# Mutations in a minibinder against FliW

The target is the flagellar assembly factor FliW from Paenibacillus.

Target sequence: MKLQTRTMGEIEIKEEDIITFGTGIPGFEEYSKYIIVTPDTSIPFNYLQSVEDSNLSFIVTDPFVFYPSYDINIPDEVLEELRIEKPEHVAVYSIVTIKNSLNQATLNLLAPIALNITNKCAKQVILTDTKYRTKHSIFNSESGA

Starting binder sequence: MKKMTKKEFLKKVDQLEKEFKELKKEMKKKGASKEEIRKAMREKIKEEAKKLPEEDRWVLYLLFFVLMMEDN

This is the structural model for those sequences.
Amino acid sequence: MKLQTRTMGEIEIKEEDIITFGTGIPGFEEYSKYIIVTPDTSIPFNYLQSVEDSNLSFIVTDPFVFYPSYDINIPDEVLEELRIEKPEHVAVYSIVTIKNSLNQATLNLLAPIALNITNKCAKQVILTDTKYRTKHSIFNSESGA
Amino acid sequence: MKKMTKKEFLKKVDQLEKEFKELKKEMKKKGASKEEIRKAMREKIKEEAKKLPEEDRWVLYLLFFVLMMEDN
Repeated sequence: MKLQTRTMGEIEIKEEDIITFGTGIPGFEEYSKYIIVTPDTSIPFNYLQSVEDSNLSFIVTDPFVFYPSYDINIPDEVLEELRIEKPEHVAVYSIVTIKNSLNQATLNLLAPIALNITNKCAKQVILTDTKYRTKHSIFNSESGA
Repeated sequence: MKKMTKKEFLKKVDQLEKEFKELKKEMKKKGASKEEIRKAMREKIKEEAKKLPEEDRWVLYLLFFVLMMEDN
């Protein structure tokens, strides 16, 4: 099927690749269907693009690329909701936020997106009992070295 | 290749952001299509990436994503 996007123009997508957020993303609960847009597999960023609104997209990344020590405990109720049975079935994304300039870009490590890659169900999970926040600088991450 | 300090890197990021935004603005004034702008930005990203250590190149990719998102 063809999808219009603000960021990439018209793209071809497969219906099987559509991701469902059963309760939506907080603040955007009226939208439940998204697609991960990967312009280049060598690029560590993707768009999380609404299939319902061509103007709604998020920049997402693998948080472990910038914060190698990132450690999350997905609550049991979320594991049940997404029907996650094995760790390898889970993809984790963090939303990237840019306010005024690129050098102030941040990752939301408090509320990652958990995606079950086997059934394409996803949820933005608010972690509890963690020191992670909604705004961690992408430029001065915890260096692994 | 020399490693930049964090302060030097952030200044370079600011400079790159300004340069790319100006290029995009000029192309829009000349009536370039979204596709033409995307292609030009991608070529310039590739050129600038060669000037950075591999571990720093992600900033140019993020800049590309931001620029394409703001075109609206």

All structures and binding effects described here are computational predictions rather than measurements.

1. L10P/M69I sharply decreases predicted affinity relative to the starting binder. In that design, L10 lies against target N103 and F139, and M69 against target T7, Y47 and I59. The candidate cannot be placed reliably, so its contacts are unknown. Proline may disrupt helix 1, although its effect is not separable from that of M69I.

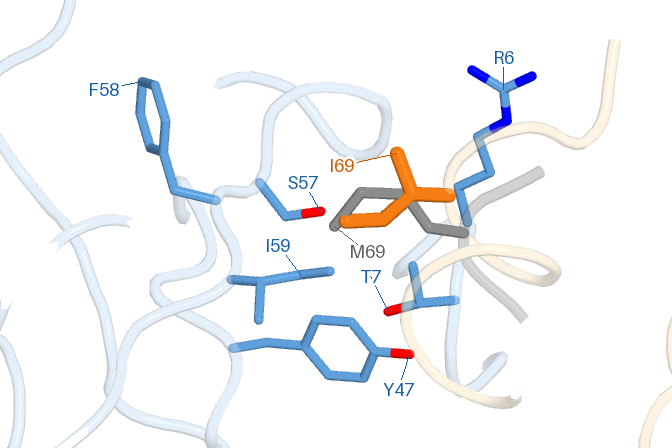
M69I beside target T7, Y47 and I59, with the old side chain gray, the new one orange and target residues blue. Only one of the repeated predictions is pictured each time, with dashes for its possible hydrogen bonds; some don't hold up in repeat predictions, and the text doesn't count them.

2. D14Y/V59Y/N72D underperforms the starting binder in silico. D14 originally hydrogen-bonds to target N103, V59 meets target F139, and terminal N72 only grazes target R6. The tyrosines may forfeit the bond or crowd the interface, but the binding mode is too uncertain to tell.

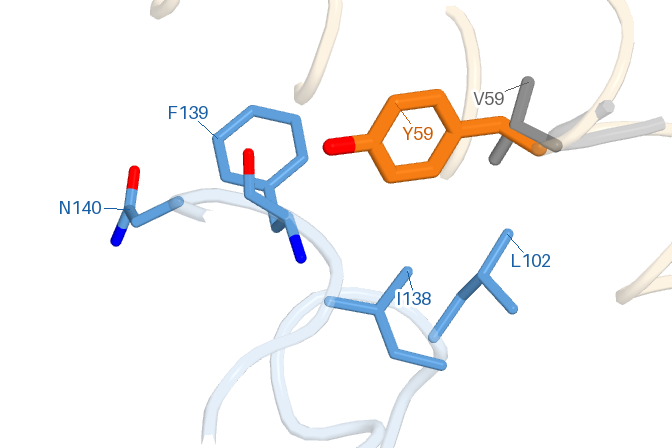
V59Y with target L102, I138 and F139.

3. F65V/M69Q greatly increases predicted affinity and becomes the incumbent. In helix 3, V65 gives up phenylalanine's contacts with target P39, I43 and N46 but retains F45, Y47 and I59. Q69 keeps its backbone hydrogen bond to target R6 and adds bonds to the side chain and backbone of target S57. Methionine lacks the amide needed for these, which suggests a reason for the gain, though neither mutation is tested alone.

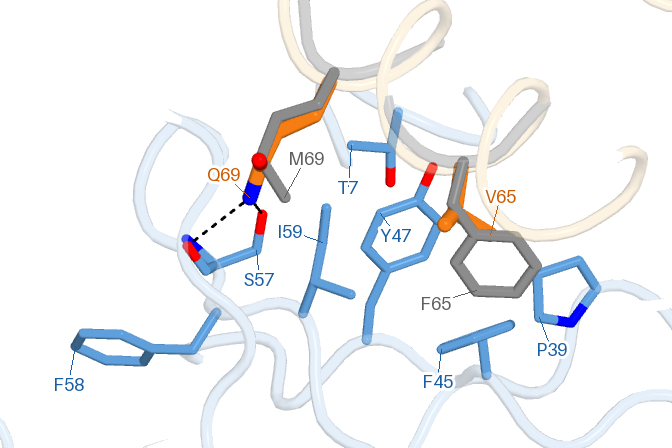
F65V/M69Q among target F45, Y47, S57 and I59.

4. With L10K/E54K, predicted affinity decreases steeply. L10 rests on target F139, whereas K10 only brushes N103, F139 and N140. Position 54 has no persistent target contact in either form. Lost hydrophobic contact or added positive charge could contribute.

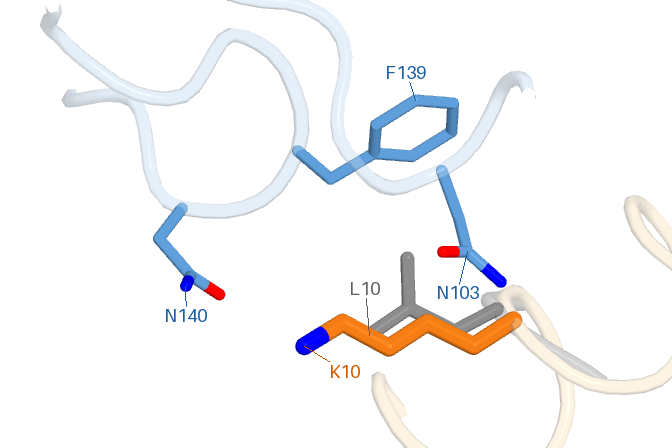
L10K near target N103, F139 and N140.

5. L10K/K34R/V65M outperforms the incumbent in silico and replaces it. Here K10 engages target N103 and hydrogen-bonds to N140, so lysine is not inherently unsuitable at this position. R34 turns a marginal contact into a hydrogen bond with the target R6 backbone. M65 reaches target P39 and N46 in addition to valine's partners, plausibly because a long, flexible side chain fills this largely hydrophobic patch better. Binder Y61 also gains a bond to target D40.

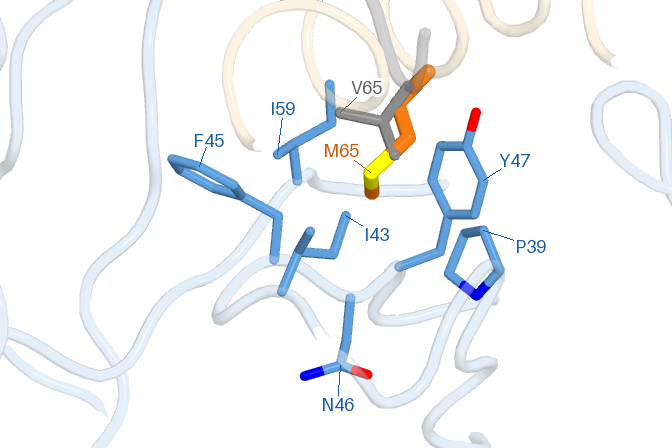
V65M with target P39, F45, N46 and Y47.

6. R34E/R38H/M65Q causes a large decrease in predicted affinity, and no dependable complex emerges. In the incumbent, R34 and R38 of helix 2 hydrogen-bond to the backbones of target R6 and T7. Glutamate cannot donate such a bond, histidine is shorter, and glutamine brings polarity to the patch around target F45 and I59. Any of these could be responsible.

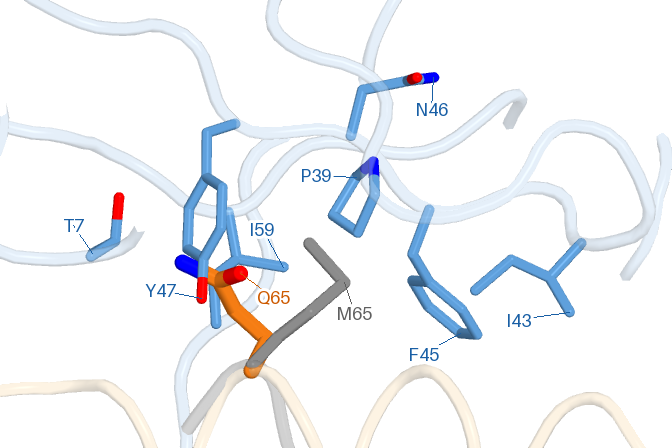
M65Q laid onto the earlier design's pose, near target F45, Y47 and I59.

7. V13A/D71N leaves predicted affinity essentially unchanged and is not retained. A13 still meets target F139 but loses L102 and N103, while position 71 contacts target R6 either way. New contacts of binder K10 with target F139 and binder V59 with target L102 may compensate for the smaller side chain.

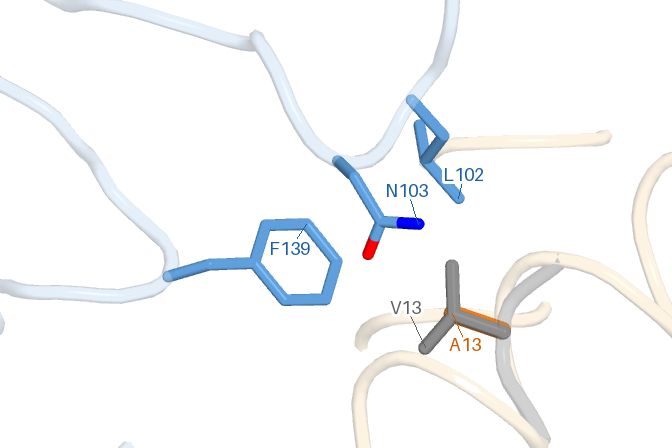
V13A facing target L102, N103 and F139.

8. F9L/V13A/L52M increases predicted affinity and is carried forward. L9 and A13 both keep contact with target F139, although A13 again loses L102 and N103. Loop position 52 stays clear of the target. Binder K3 and K6 gain hydrogen bonds to the backbones of target A145 and S141, while K10 gains F139 contact and loses its backbone bond to N103. Smaller side chains may let helix 1 settle against the target's C-terminal tail. Since V13A brings no gain in candidate 7, the other mutations or the combination probably matter.

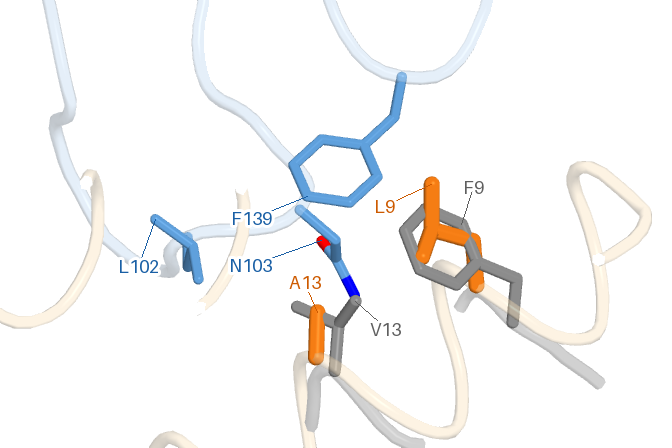
F9L/V13A around target L102, N103 and F139.

9. M27L/R57H/Y61G performs about as well as the incumbent in silico and is not adopted. Position 27 makes no lasting target contact, and H57 merely skims target I43. G61 loses tyrosine's hydrogen bond to target D40 and most of its contact with I43, suggesting that these interactions contribute little.

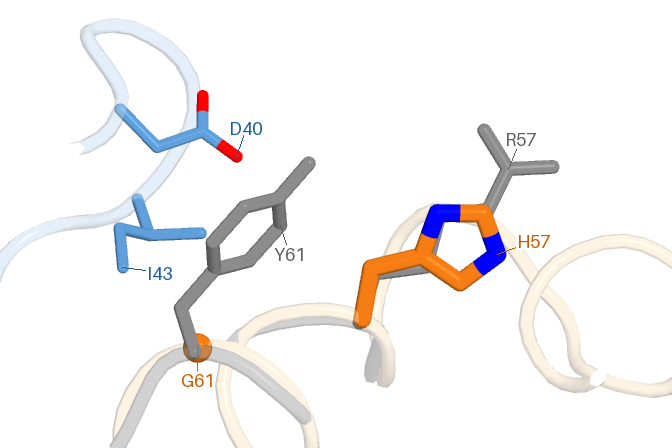
R57H/Y61G near target D40 and I43.

10. K3V/F64W/M65F underperforms the incumbent by a wide margin in silico. V3 loses the bond to target A145, while W64, replacing a peripheral phenylalanine, gains one to the target T7 backbone. F65 shifts from target P39, F45 and N46 toward T7, S57 and F58, and binder Q69 loses its I59 contact and its bond to the S57 backbone. The adjacent aromatic rings may displace the glutamine.

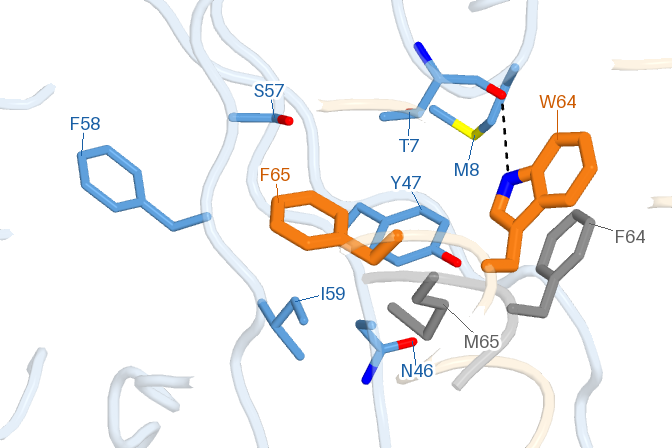
F64W/M65F with target T7, Y47, S57 and I59.

11. Predicted affinity decreases markedly with M65F/Q69R. This time F65 preserves all of methionine's contacts and adds target I43. R69 remains against target T7 and I59 but loses Y47 and the hydrogen bonds to S57. Together with candidate 10, this points to the importance of the S57 bonds, although both candidates also carry F65.

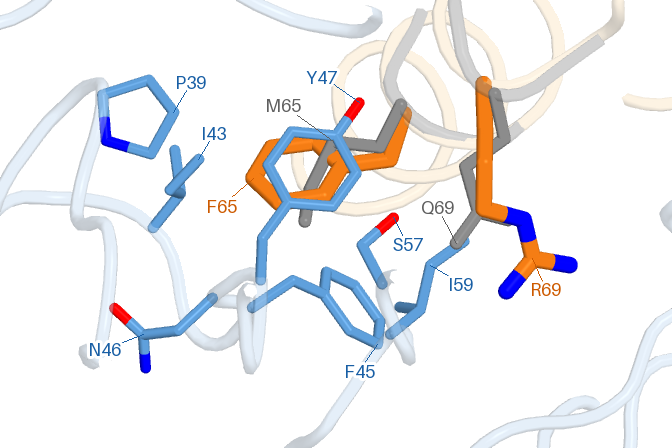
M65F/Q69R beside target F45, Y47, S57 and I59.

12. E17H/R38L/R42Y strongly decreases predicted affinity. H17 reproduces glutamate's contacts with target S101 and L102, including the bond to the L102 backbone. L38 and Y42, however, disengage from the target, abandoning the arginines' bonds to the T7 and P39 backbones and the contact with M8. The helix 2 mutations are therefore the likelier cause, though binder K3, K6 and K10 also lose their bonds to the target's tail.

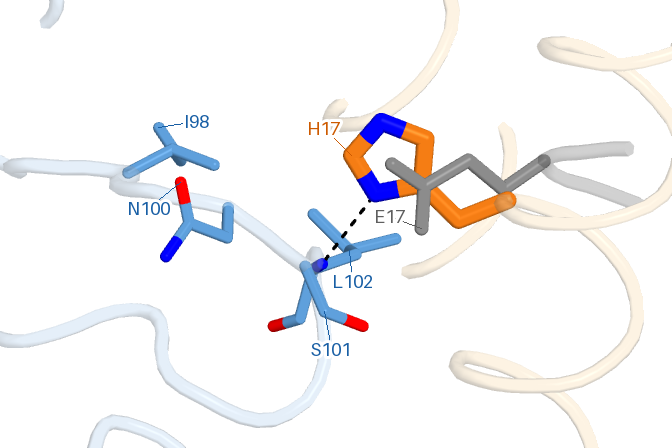
E17H next to target S101 and L102.

13. R38K/L62I/L63Q falls far below the incumbent in predicted affinity. K38 keeps the charge but hardly reaches target T7 and M8, perhaps because lysine lacks arginine's length and broad hydrogen-bonding head. I62 retains target F45, I59 and L102, whereas polar Q63 largely withdraws from the hydrophobic L102. The bonds of binder K3, K6 and K10 to the tail are again lost.

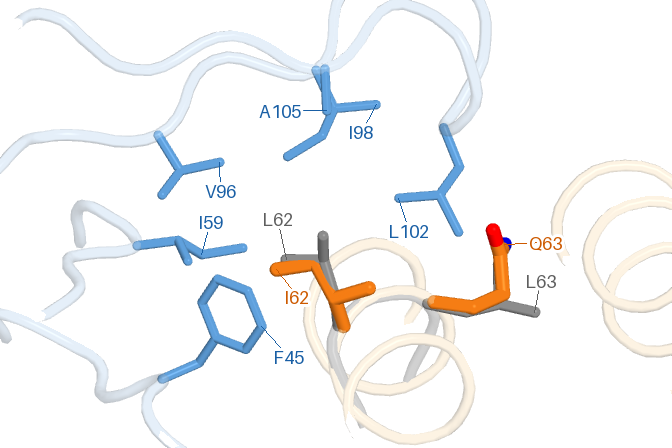
L62I/L63Q with target F45, I59 and L102.

14. For E17I/R38Y/D71W, the decrease in predicted affinity is large. I17, whose side chain cannot hydrogen-bond, loses target S101 and L102. Y38 makes only glancing contact with target T7 and M8, and the same lysine bonds to the tail disappear. Closer contact between W71 and target R6 evidently does not compensate.

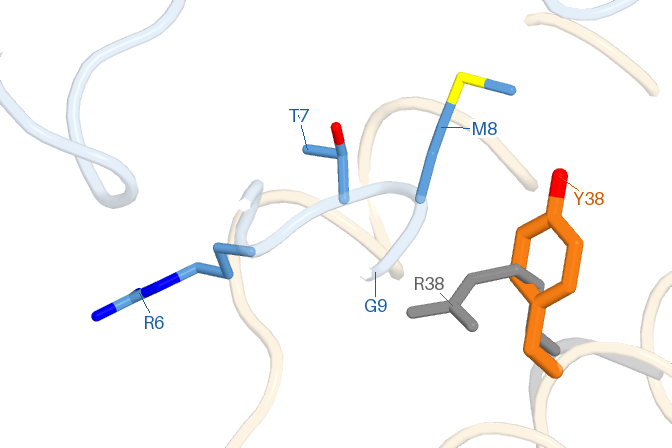
R38Y beside target R6, T7 and M8.

15. Y61G/D71N has no appreciable effect on predicted affinity, and the incumbent stays. G61 again gives up target D40 and only grazes I43, while N71 lies closer against target R6 than aspartate does. This supports the inference that Y61 is dispensable.

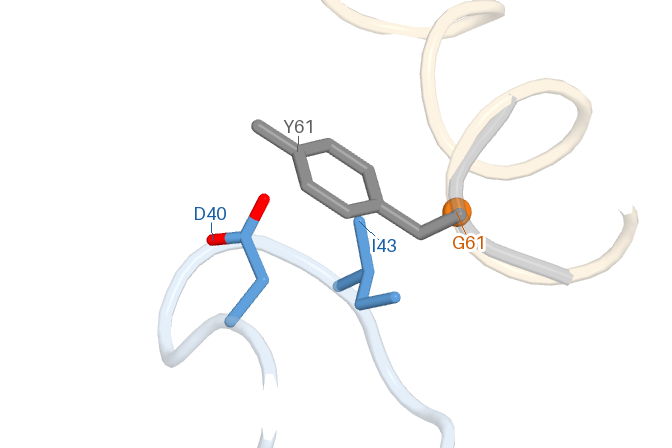
Y61G with target D40 and I43.

16. L62Y/F64Q/E70A substantially underperforms in silico. Y62 keeps target F45 and L102 but exchanges I59 for V96, I98 and A105. Positions 64 and 70 are marginal to the interface before and after. Binder Y61 loses its bond to target D40, and binder M68 its contact with target T7. Tyrosine may be too bulky or polar for this hydrophobic site, shifting helix 3.

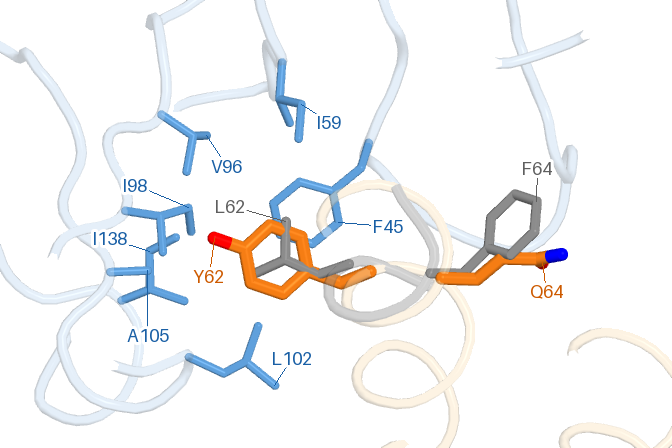
L62Y/F64Q near target F45, I59, I98 and L102.

The best design is candidate 8, which far outperforms the starting binder in silico and has a confidently modelled interface. It differs from the start by F9L/L10K/V13A/K34R/L52M/F65M/M69Q.

Final binder sequence: MKKMTKKELKKKADQLEKEFKELKKEMKKKGASREEIRKAMREKIKEEAKKMPEEDRWVLYLLFMVLMQEDN

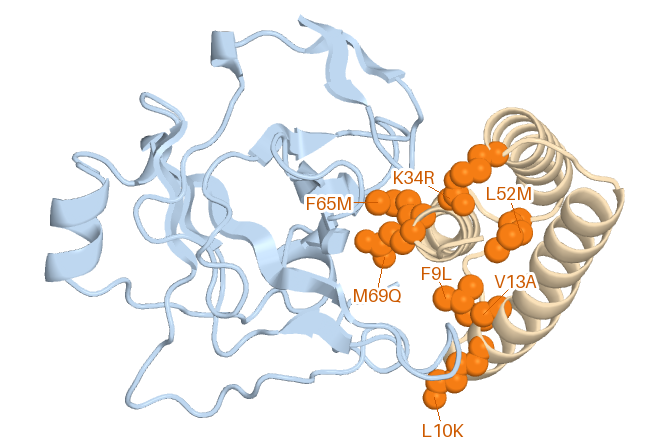
The final complex, with the target pale blue, the binder pale orange and side chains that differ from the start as orange spheres.

The predictions favor a hydrophobic face on binder helix 3, where W58, V59, L62, L63, M65 and V66 cover target F45, Y47, I59, I98, L102 and F139. Position 65 appears to suit a flexible nonpolar side chain, and position 69 a glutamine that bonds to target S57. On helix 2, arginines at 34, 38 and 42 reach the target backbone. Helix 1 does best with modest nonpolar residues at 9 and 13 against target F139, a hydrogen-bonding residue at 17, and nearby lysines that engage the target's tail. Positions 61 and 71 appear tolerant.

Because every candidate combines mutations, individual assignments remain inferences. With that caveat, the predictions disfavor replacing R38, losing the S57 bonds, placing proline within helix 1, and introducing tyrosine or glutamine into the hydrophobic face at 59, 62, 63 or 65.